Biochemist: What are the two proteins, and how does the starting design sit?

Structural biologist: The target is argininosuccinate lyase from Alphaproteobacteria, possibly just one domain of it: MKKLLPAASAAALLAFQAPAFAEDLDFLLVNESSADLVEFNVSPASSDSWEENLLDGGYLAPGYEIGVLIADGATTCVYDIRGGFSDGSEAEDFGLDLCELGEYTFTD

The starting design is a 72-residue minibinder: LSLFYKNGIYLALLEMEKRPKDGGIKIVFEVEENSDGTFDIYVYRYDKNDELLSEEVYNVEKSEVWDVIHQQ

In silico complex, binder last:
Amino acid sequence: MKKLLPAASAAALLAFQAPAFAEDLDFLLVNESSADLVEFNVSPASSDSWEENLLDGGYLAPGYEIGVLIADGATTCVYDIRGGFSDGSEAEDFGLDLCELGEYTFTD
Amino acid sequence: LSLFYKNGIYLALLEMEKRPKDGGIKIVFEVEENSDGTFDIYVYRYDKNDELLSEEVYNVEKSEVWDVIHQQ
């Protein structure tokens, strides 16, 4: 029971608080829902519009994960995430701290 | 080809995985674009102890990449 998940999360421990301003952020996007993820948007929380669909021309099927790299030069940690699914459903999550989050999962 | 858009946010195809079902095999994908516009998809299969079981490569057209990955 005490086996740690060999999480590939790159979450840094809190022991060192180096300045991380303008550093790239990465996390794993996981689809654990029952539908294909066909739209994926990420934007700074300060933005009032969604940017490009990162899955244009593709999709992420249930049970798959893919890395996401944020290299937009921003100094914020706080982003909004949107997913659009093949069954017409939509999921949004606002105010995510992507400096801390190593993984984001869509579920039913 | 990296399936990403140029606004500083990218999807990293070399970090794509199929998560194992109960006791199943983890499948890891790496995608590399060739100079002729085709894509090589490397497929690595690992057991529950992260020991490599197999390594395969497929050469496909751009339109086939996602479907080939999801057929594994």
């Amino acid at each position: 029971m005490k086996k740690l998940l060999p999480a590939a999360s790159a979450a840094a421990l809190l022991a060192f608080q180096a300045p991380a301003f303008a550093e790239d952020l990465d996390f794993l996007l996981v689809n654990e829902s029952s539908a294909d993820l066909v739209e994926f948007n990420v934007s700074p929380a300060s933005s009032d519009s969604w940017e490009e669909n990162l899955l244009d021309g593709g999709y992420l099927a249930p049970g798959y994960e893919i890395g996401v790299l944020i290299a937009d030069g921003a100094t914020t940690c706080v982003y909004d995430i949107r997913g659009g699914f093949s069954d017409g459903s939509e999921a949004e999550d606002f105010g995510l701290d992507l400096c801390e989050l190593g993984e984001y999962t869509f579920t039913d | 080809l990296s399936l990403f858009y140029k606004n500083g946010i990218y999807l990293a195809l070399l970090e794509m995985e199929k998560r194992p079902k109960d006791g199943g095999i983890k499948i890891v994908f790496e995608v590399e674009e060739n100079s002729d516009g085709t894509f090589d998809i490397y497929v690595y299969r690992y057991d529950k102890n992260d020991e490599l079981l197999s390594e395969e490569v497929y050469n496909v057209e751009k339109s086939e990449v996602w479907d080939v990955i999801h057929q594994q």

All structures and binding effects here come from computation, not measurement. The binder's stretch from G8 to R19 runs along the target's G63 to D72, pairing backbone to backbone. Binder I9 and L11 meet a hydrophobic patch around target L54, while the binder's helix lies against target Y59 and Y64. This design is our first template.

Biochemist: What does L11W do? L11, in the binder's first strand, touches target F40, L54 and L55.

Structural biologist: It ranks lower, and the variant has no reliable binding pose. Tryptophan is probably too bulky for the space that leucine fills.

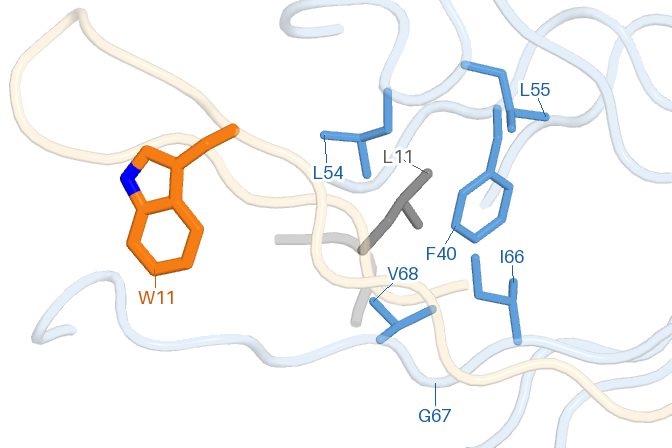
L11W, overlaid on the template's pose near target F40, L54 and L55, with the old side chain gray, the new one orange and target residues blue. In every panel, a dashed line is a polar contact in that particular model; some don't hold up in repeat predictions, and the text doesn't count them.

Biochemist: And H70W, in the helix? The histidine lies against target Y59, L60, A61 and Y64, and hydrogen-bonds to Y59 and the A61 backbone.

Structural biologist: That comes out behind in the prediction, with the placement uncertain. A larger ring presumably cannot reproduce histidine's combination of close fit and hydrogen bonding.

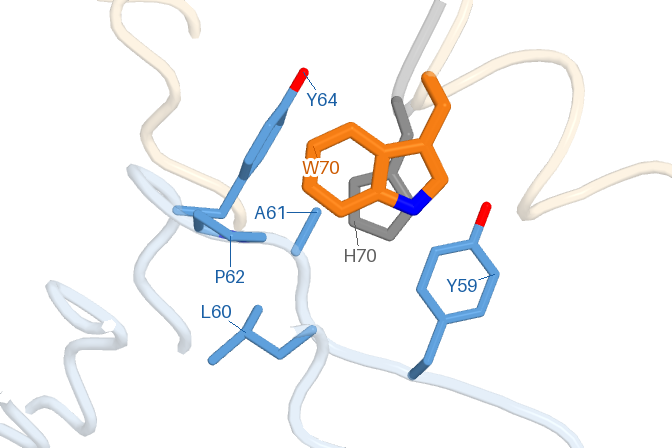
H70W, overlaid on the template's pose beside target Y59, L60, A61 and Y64.

Biochemist: What about A12E? This loop alanine touches target G67 and pairs with its backbone.

Structural biologist: It is predicted to be harmless, but no real improvement, so the template stays. Glutamate keeps the backbone bond and reaches target L69, and binder K6 gains a salt bridge to target E52, all without an evident payoff.

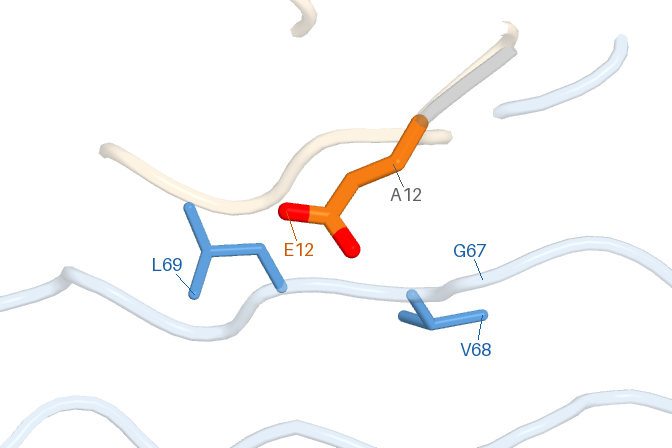
A12E beside target G67, V68 and L69.

Biochemist: Suppose A12P replaces that G67 partner, together with L3F, where the loop leucine only grazes target L54.

Structural biologist: The pair is computed to be unfavorable, and no dependable pose emerges. Proline lacks the amide hydrogen used in backbone pairing, which makes it a suspect, though L3F could contribute.

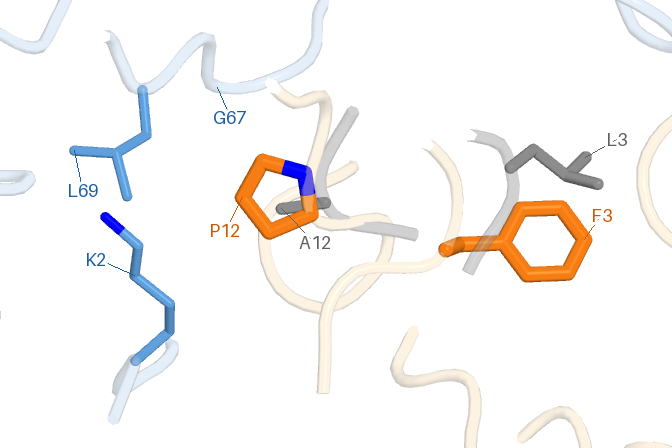
A12P and L3F, with target K2, G67 and L69.

Biochemist: How about L11I with F29I? L11 sits on the hydrophobic patch, and F29, in the third strand, touches target Y64.

Structural biologist: This variant ranks far lower and cannot be placed with confidence. Isoleucine branches close to the backbone, so it may fit the patch poorly, and at 29 it removes an aromatic neighbor of Y64. Either could be responsible.

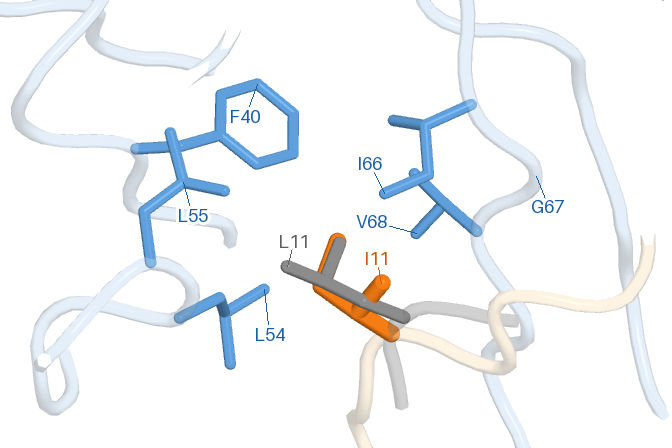
L11I among target F40, L54, L55 and I66.

Biochemist: What if A12E comes with E15R and E17S? Binder A12 and E15 both pair with target G67, and E17 with target E65. E15 also lies near the like charge of target D26, as E17 does with E65.

Structural biologist: The combination comes out ahead in the prediction and becomes the template. R15 forms a salt bridge with D26, S17 hydrogen-bonds to E65, and the backbone pairing survives. E12 touches target V68 and L69, though it is itself close to D26. Since A12E alone changes little, the gain probably comes from turning repulsion into attraction at 15 and 17, whose shares cannot be separated.

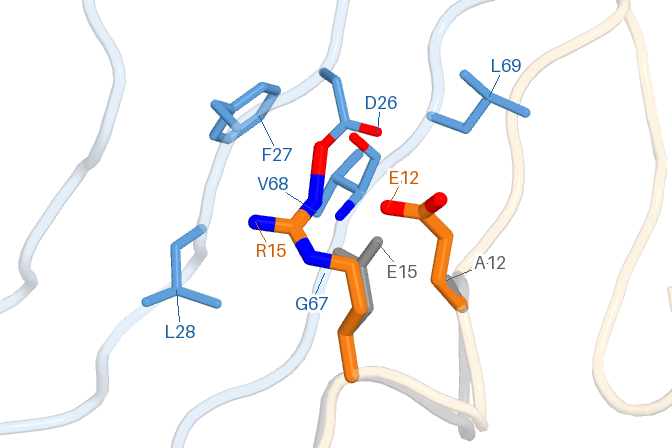
E15R and A12E near target D26, G67, V68 and L69.

Biochemist: On that template, what do L11F, L13Q and F29W do? L11 touches target F40, L54, L55 and I66, L13 brushes I66, and F29 meets Y64.

Structural biologist: Together they are far inferior by the score. F11 adds target V68 and W29 still meets Y64, but Q13 has no consistent partner, and binder R15 loses its hold on D26 and G67. The new side chains may displace that loop, though no single edit can be blamed.

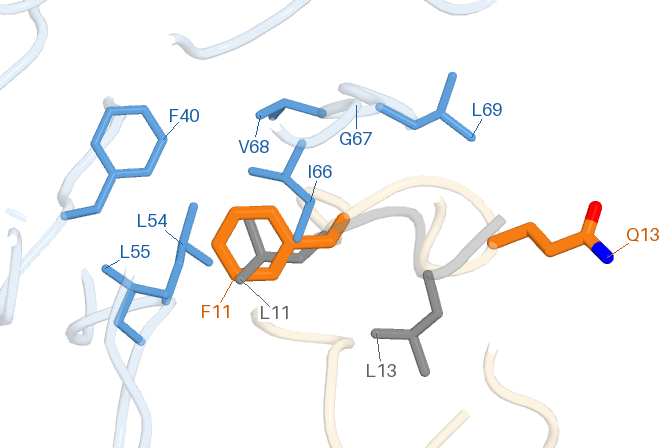
L11F and L13Q, with target F40, L54, L55, I66 and V68.

Biochemist: And E12Q, R15T and K18M? E12 touches target G67 through L69, R15 engages D26 and G67, and K18, in the second strand, rests against Y64.

Structural biologist: That set is predicted to be very harmful. Q12 keeps its backbone bond and M18 still touches Y64, but T15 is left with just a hydrogen bond to the G67 backbone. Losing the D26 salt bridge and the backbone pairing at 15 plausibly contributes.

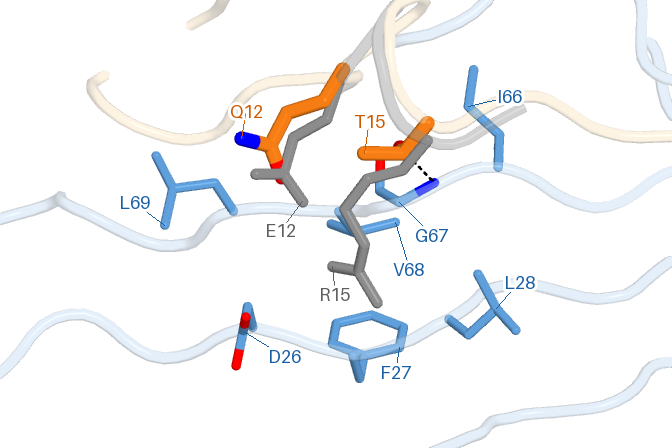
E12Q and R15T near target D26, G67 and L69.

Biochemist: What about Y10E, E12Y and K18R? Y10, in the first strand, pairs with target L69 and leans against it, E12 pairs with G67, and K18 touches Y64.

Structural biologist: The variant ranks lower. All those contacts persist, so they explain little. One possibility is that E10 brings unwelcome negative charge to an acidic target.

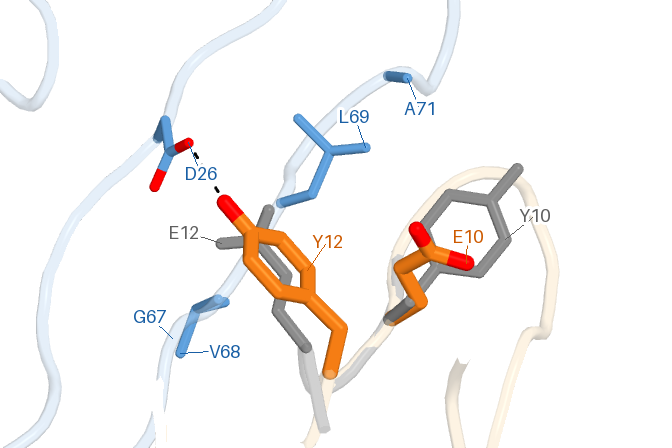
E12Y and Y10E beside target D26, G67, L69 and A71.

Biochemist: Could H70R take over the histidine's hydrogen bonds to target Y59 and A61?

Structural biologist: It is computed to be strongly unfavorable, with no trustworthy pose. Arginine can donate hydrogen bonds, but its long, charged chain seems a poor substitute for a compact ring between Y59 and Y64.

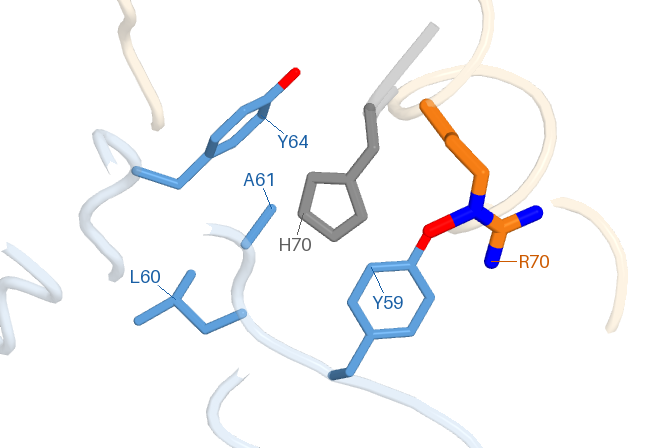
H70R with target Y59, L60, A61 and Y64.

Biochemist: And H70V at that same site, with Y10I at the contact with target L69?

Structural biologist: They come out far behind in the prediction, again without a settled pose. Valine has no side-chain hydrogen bonds to offer. That fits the other replacements of H70, although the effect of Y10I is not isolated.

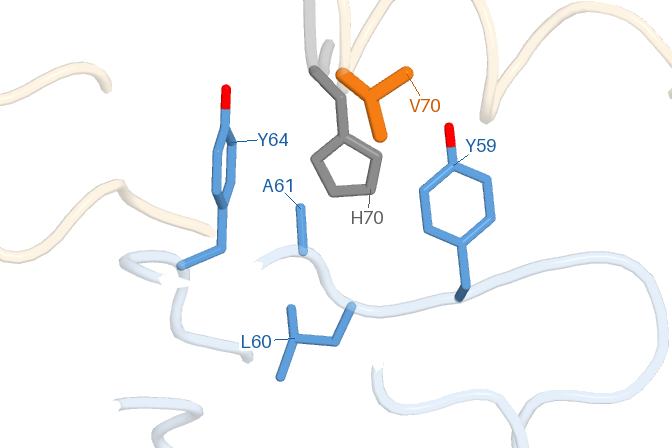
H70V with target Y59, L60, A61 and Y64.

Biochemist: What does K18S do alone, shortening the side chain against target Y64?

Structural biologist: It is inferior by the score. Serine still touches Y64, but the helix contacts rearrange. Binder W66 and H70 pick up target G57 and G58, respectively, while W66 and D67 lose target Y59 and binder I69 no longer rests against Y64. Lysine's long chain may help hold this region in place.

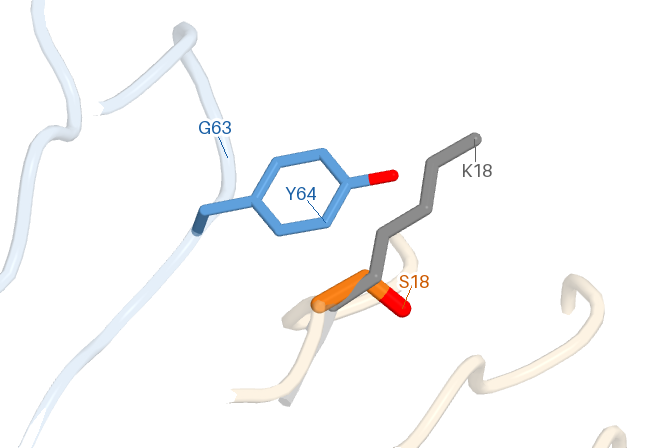
K18S beside target G63 and Y64.

Biochemist: What about E12D? The glutamate touches target G67, V68 and L69, and sits near D26.

Structural biologist: That is predicted to be helpful, and it is carried forward. Aspartate keeps the G67 pairing and gives up V68 and L69, while binder K6 gains contact with target L54. The shorter side chain no longer puts its charge close to D26, which probably outweighs the lost packing.

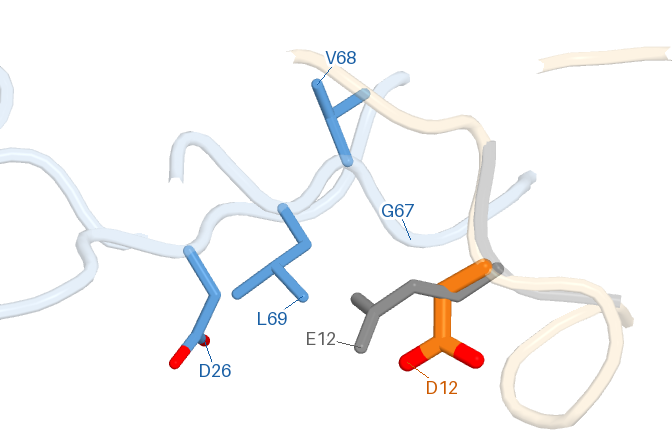
E12D near target D26, G67, V68 and L69.

Biochemist: And Y10A with M16I? Y10 lies against target L69, and M16, in the second strand, against I66.

Structural biologist: This variant ranks higher and becomes the template. A10 keeps only the backbone bond to L69, and I16 still touches I66. Binder L11 regains target F40, and binder W66 trades target L55 for L60 and I66. The hydrophobic surfaces may settle together better, though neither edit can take the credit alone.

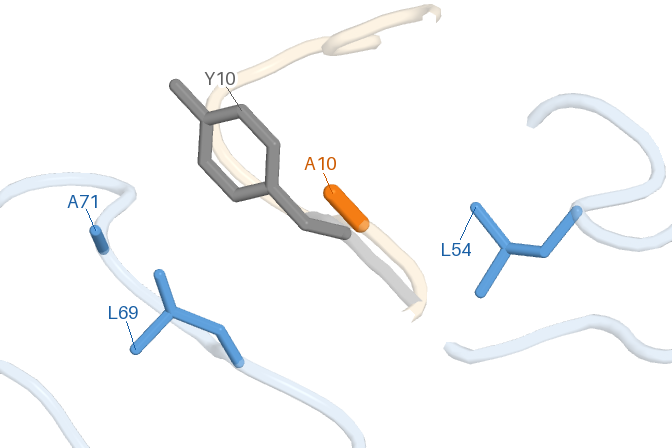
Y10A near target L54, L69 and A71.

Biochemist: What follows from D12E with R15T? D12 pairs with target G67, as does R15, which also bridges to D26 and touches L28.

Structural biologist: The pair is computed to be unfavorable. E12 recovers V68 and L69 but approaches D26 again, T15 keeps only a hydrogen bond to the G67 backbone, and binder L11 loses target F40. Both edits worsen the charge match with D26, which is a likely explanation.

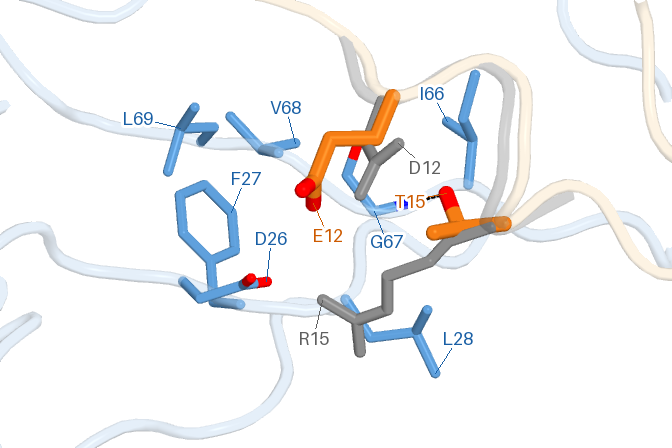
R15T and D12E near target D26, L28, G67 and L69.

Biochemist: And L11P with R19S? L11 occupies the hydrophobic patch. R19, in a loop, touches target V30, pairs with G63, and forms salt bridges with E32, E65 and E103.

Structural biologist: They rank far lower, and the pose shifts. P11 leaves the patch for target L69. S19 keeps the G63 pairing and hydrogen-bonds to E65, but the salt bridges vanish, as does that between binder K6 and target E52. Hydrophobic and electrostatic anchors go together, so both losses may count.

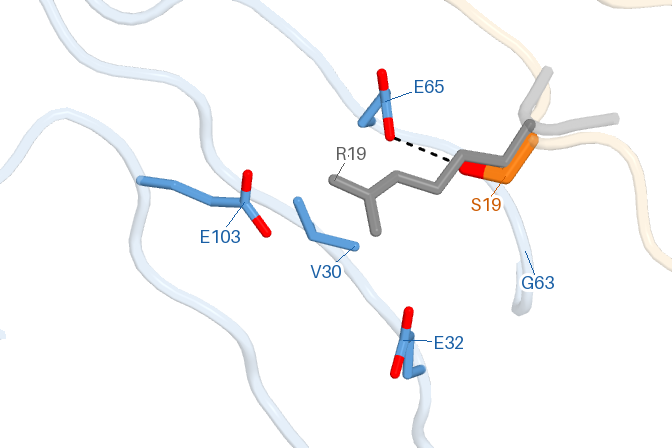
R19S with target V30, E32, G63, E65 and E103.

Biochemist: Which design is best overall?

Structural biologist: The one carrying Y10A, A12D, E15R, M16I and E17S. It comes out far ahead of the start in the prediction, with a confidently modelled interface: LSLFYKNGIALDLLRISKRPKDGGIKIVFEVEENSDGTFDIYVYRYDKNDELLSEEVYNVEKSEVWDVIHQQ

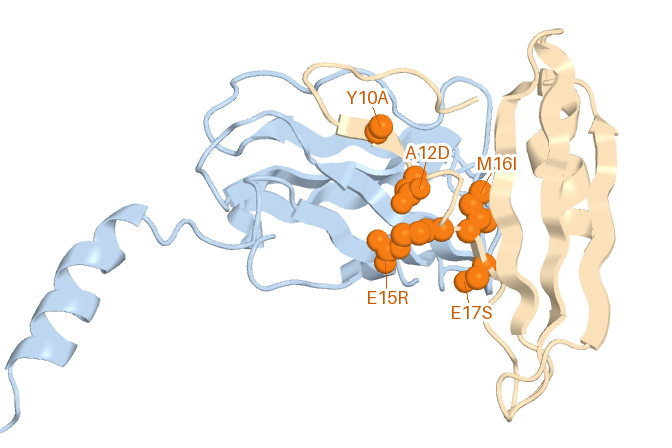
The final complex, with the target pale blue, the binder pale orange and the side chains that differ from the start as orange spheres.

Biochemist: So what does this target want from a binder?

Structural biologist: The predictions favor backbone pairing along target G63 to A71, supported by hydrophobic side chains: binder I9 and L11 on the patch around target L54, and I16 against target I66. Position 10 can be as small as alanine. Around target Y59 and Y64, they favor histidine at binder 70 and a long lysine at 18, with F29 and W66 alongside.

For the target's acidic residues, they favor arginine at binder 15 facing D26 and at 19 facing E32, E65 and E103, serine at 17, and aspartate over glutamate at 12. They argue against placing carboxylates close to target D26 or E65, putting proline in the pairing stretch, or replacing binder L11 or H70, although several of those lessons rest on combined edits.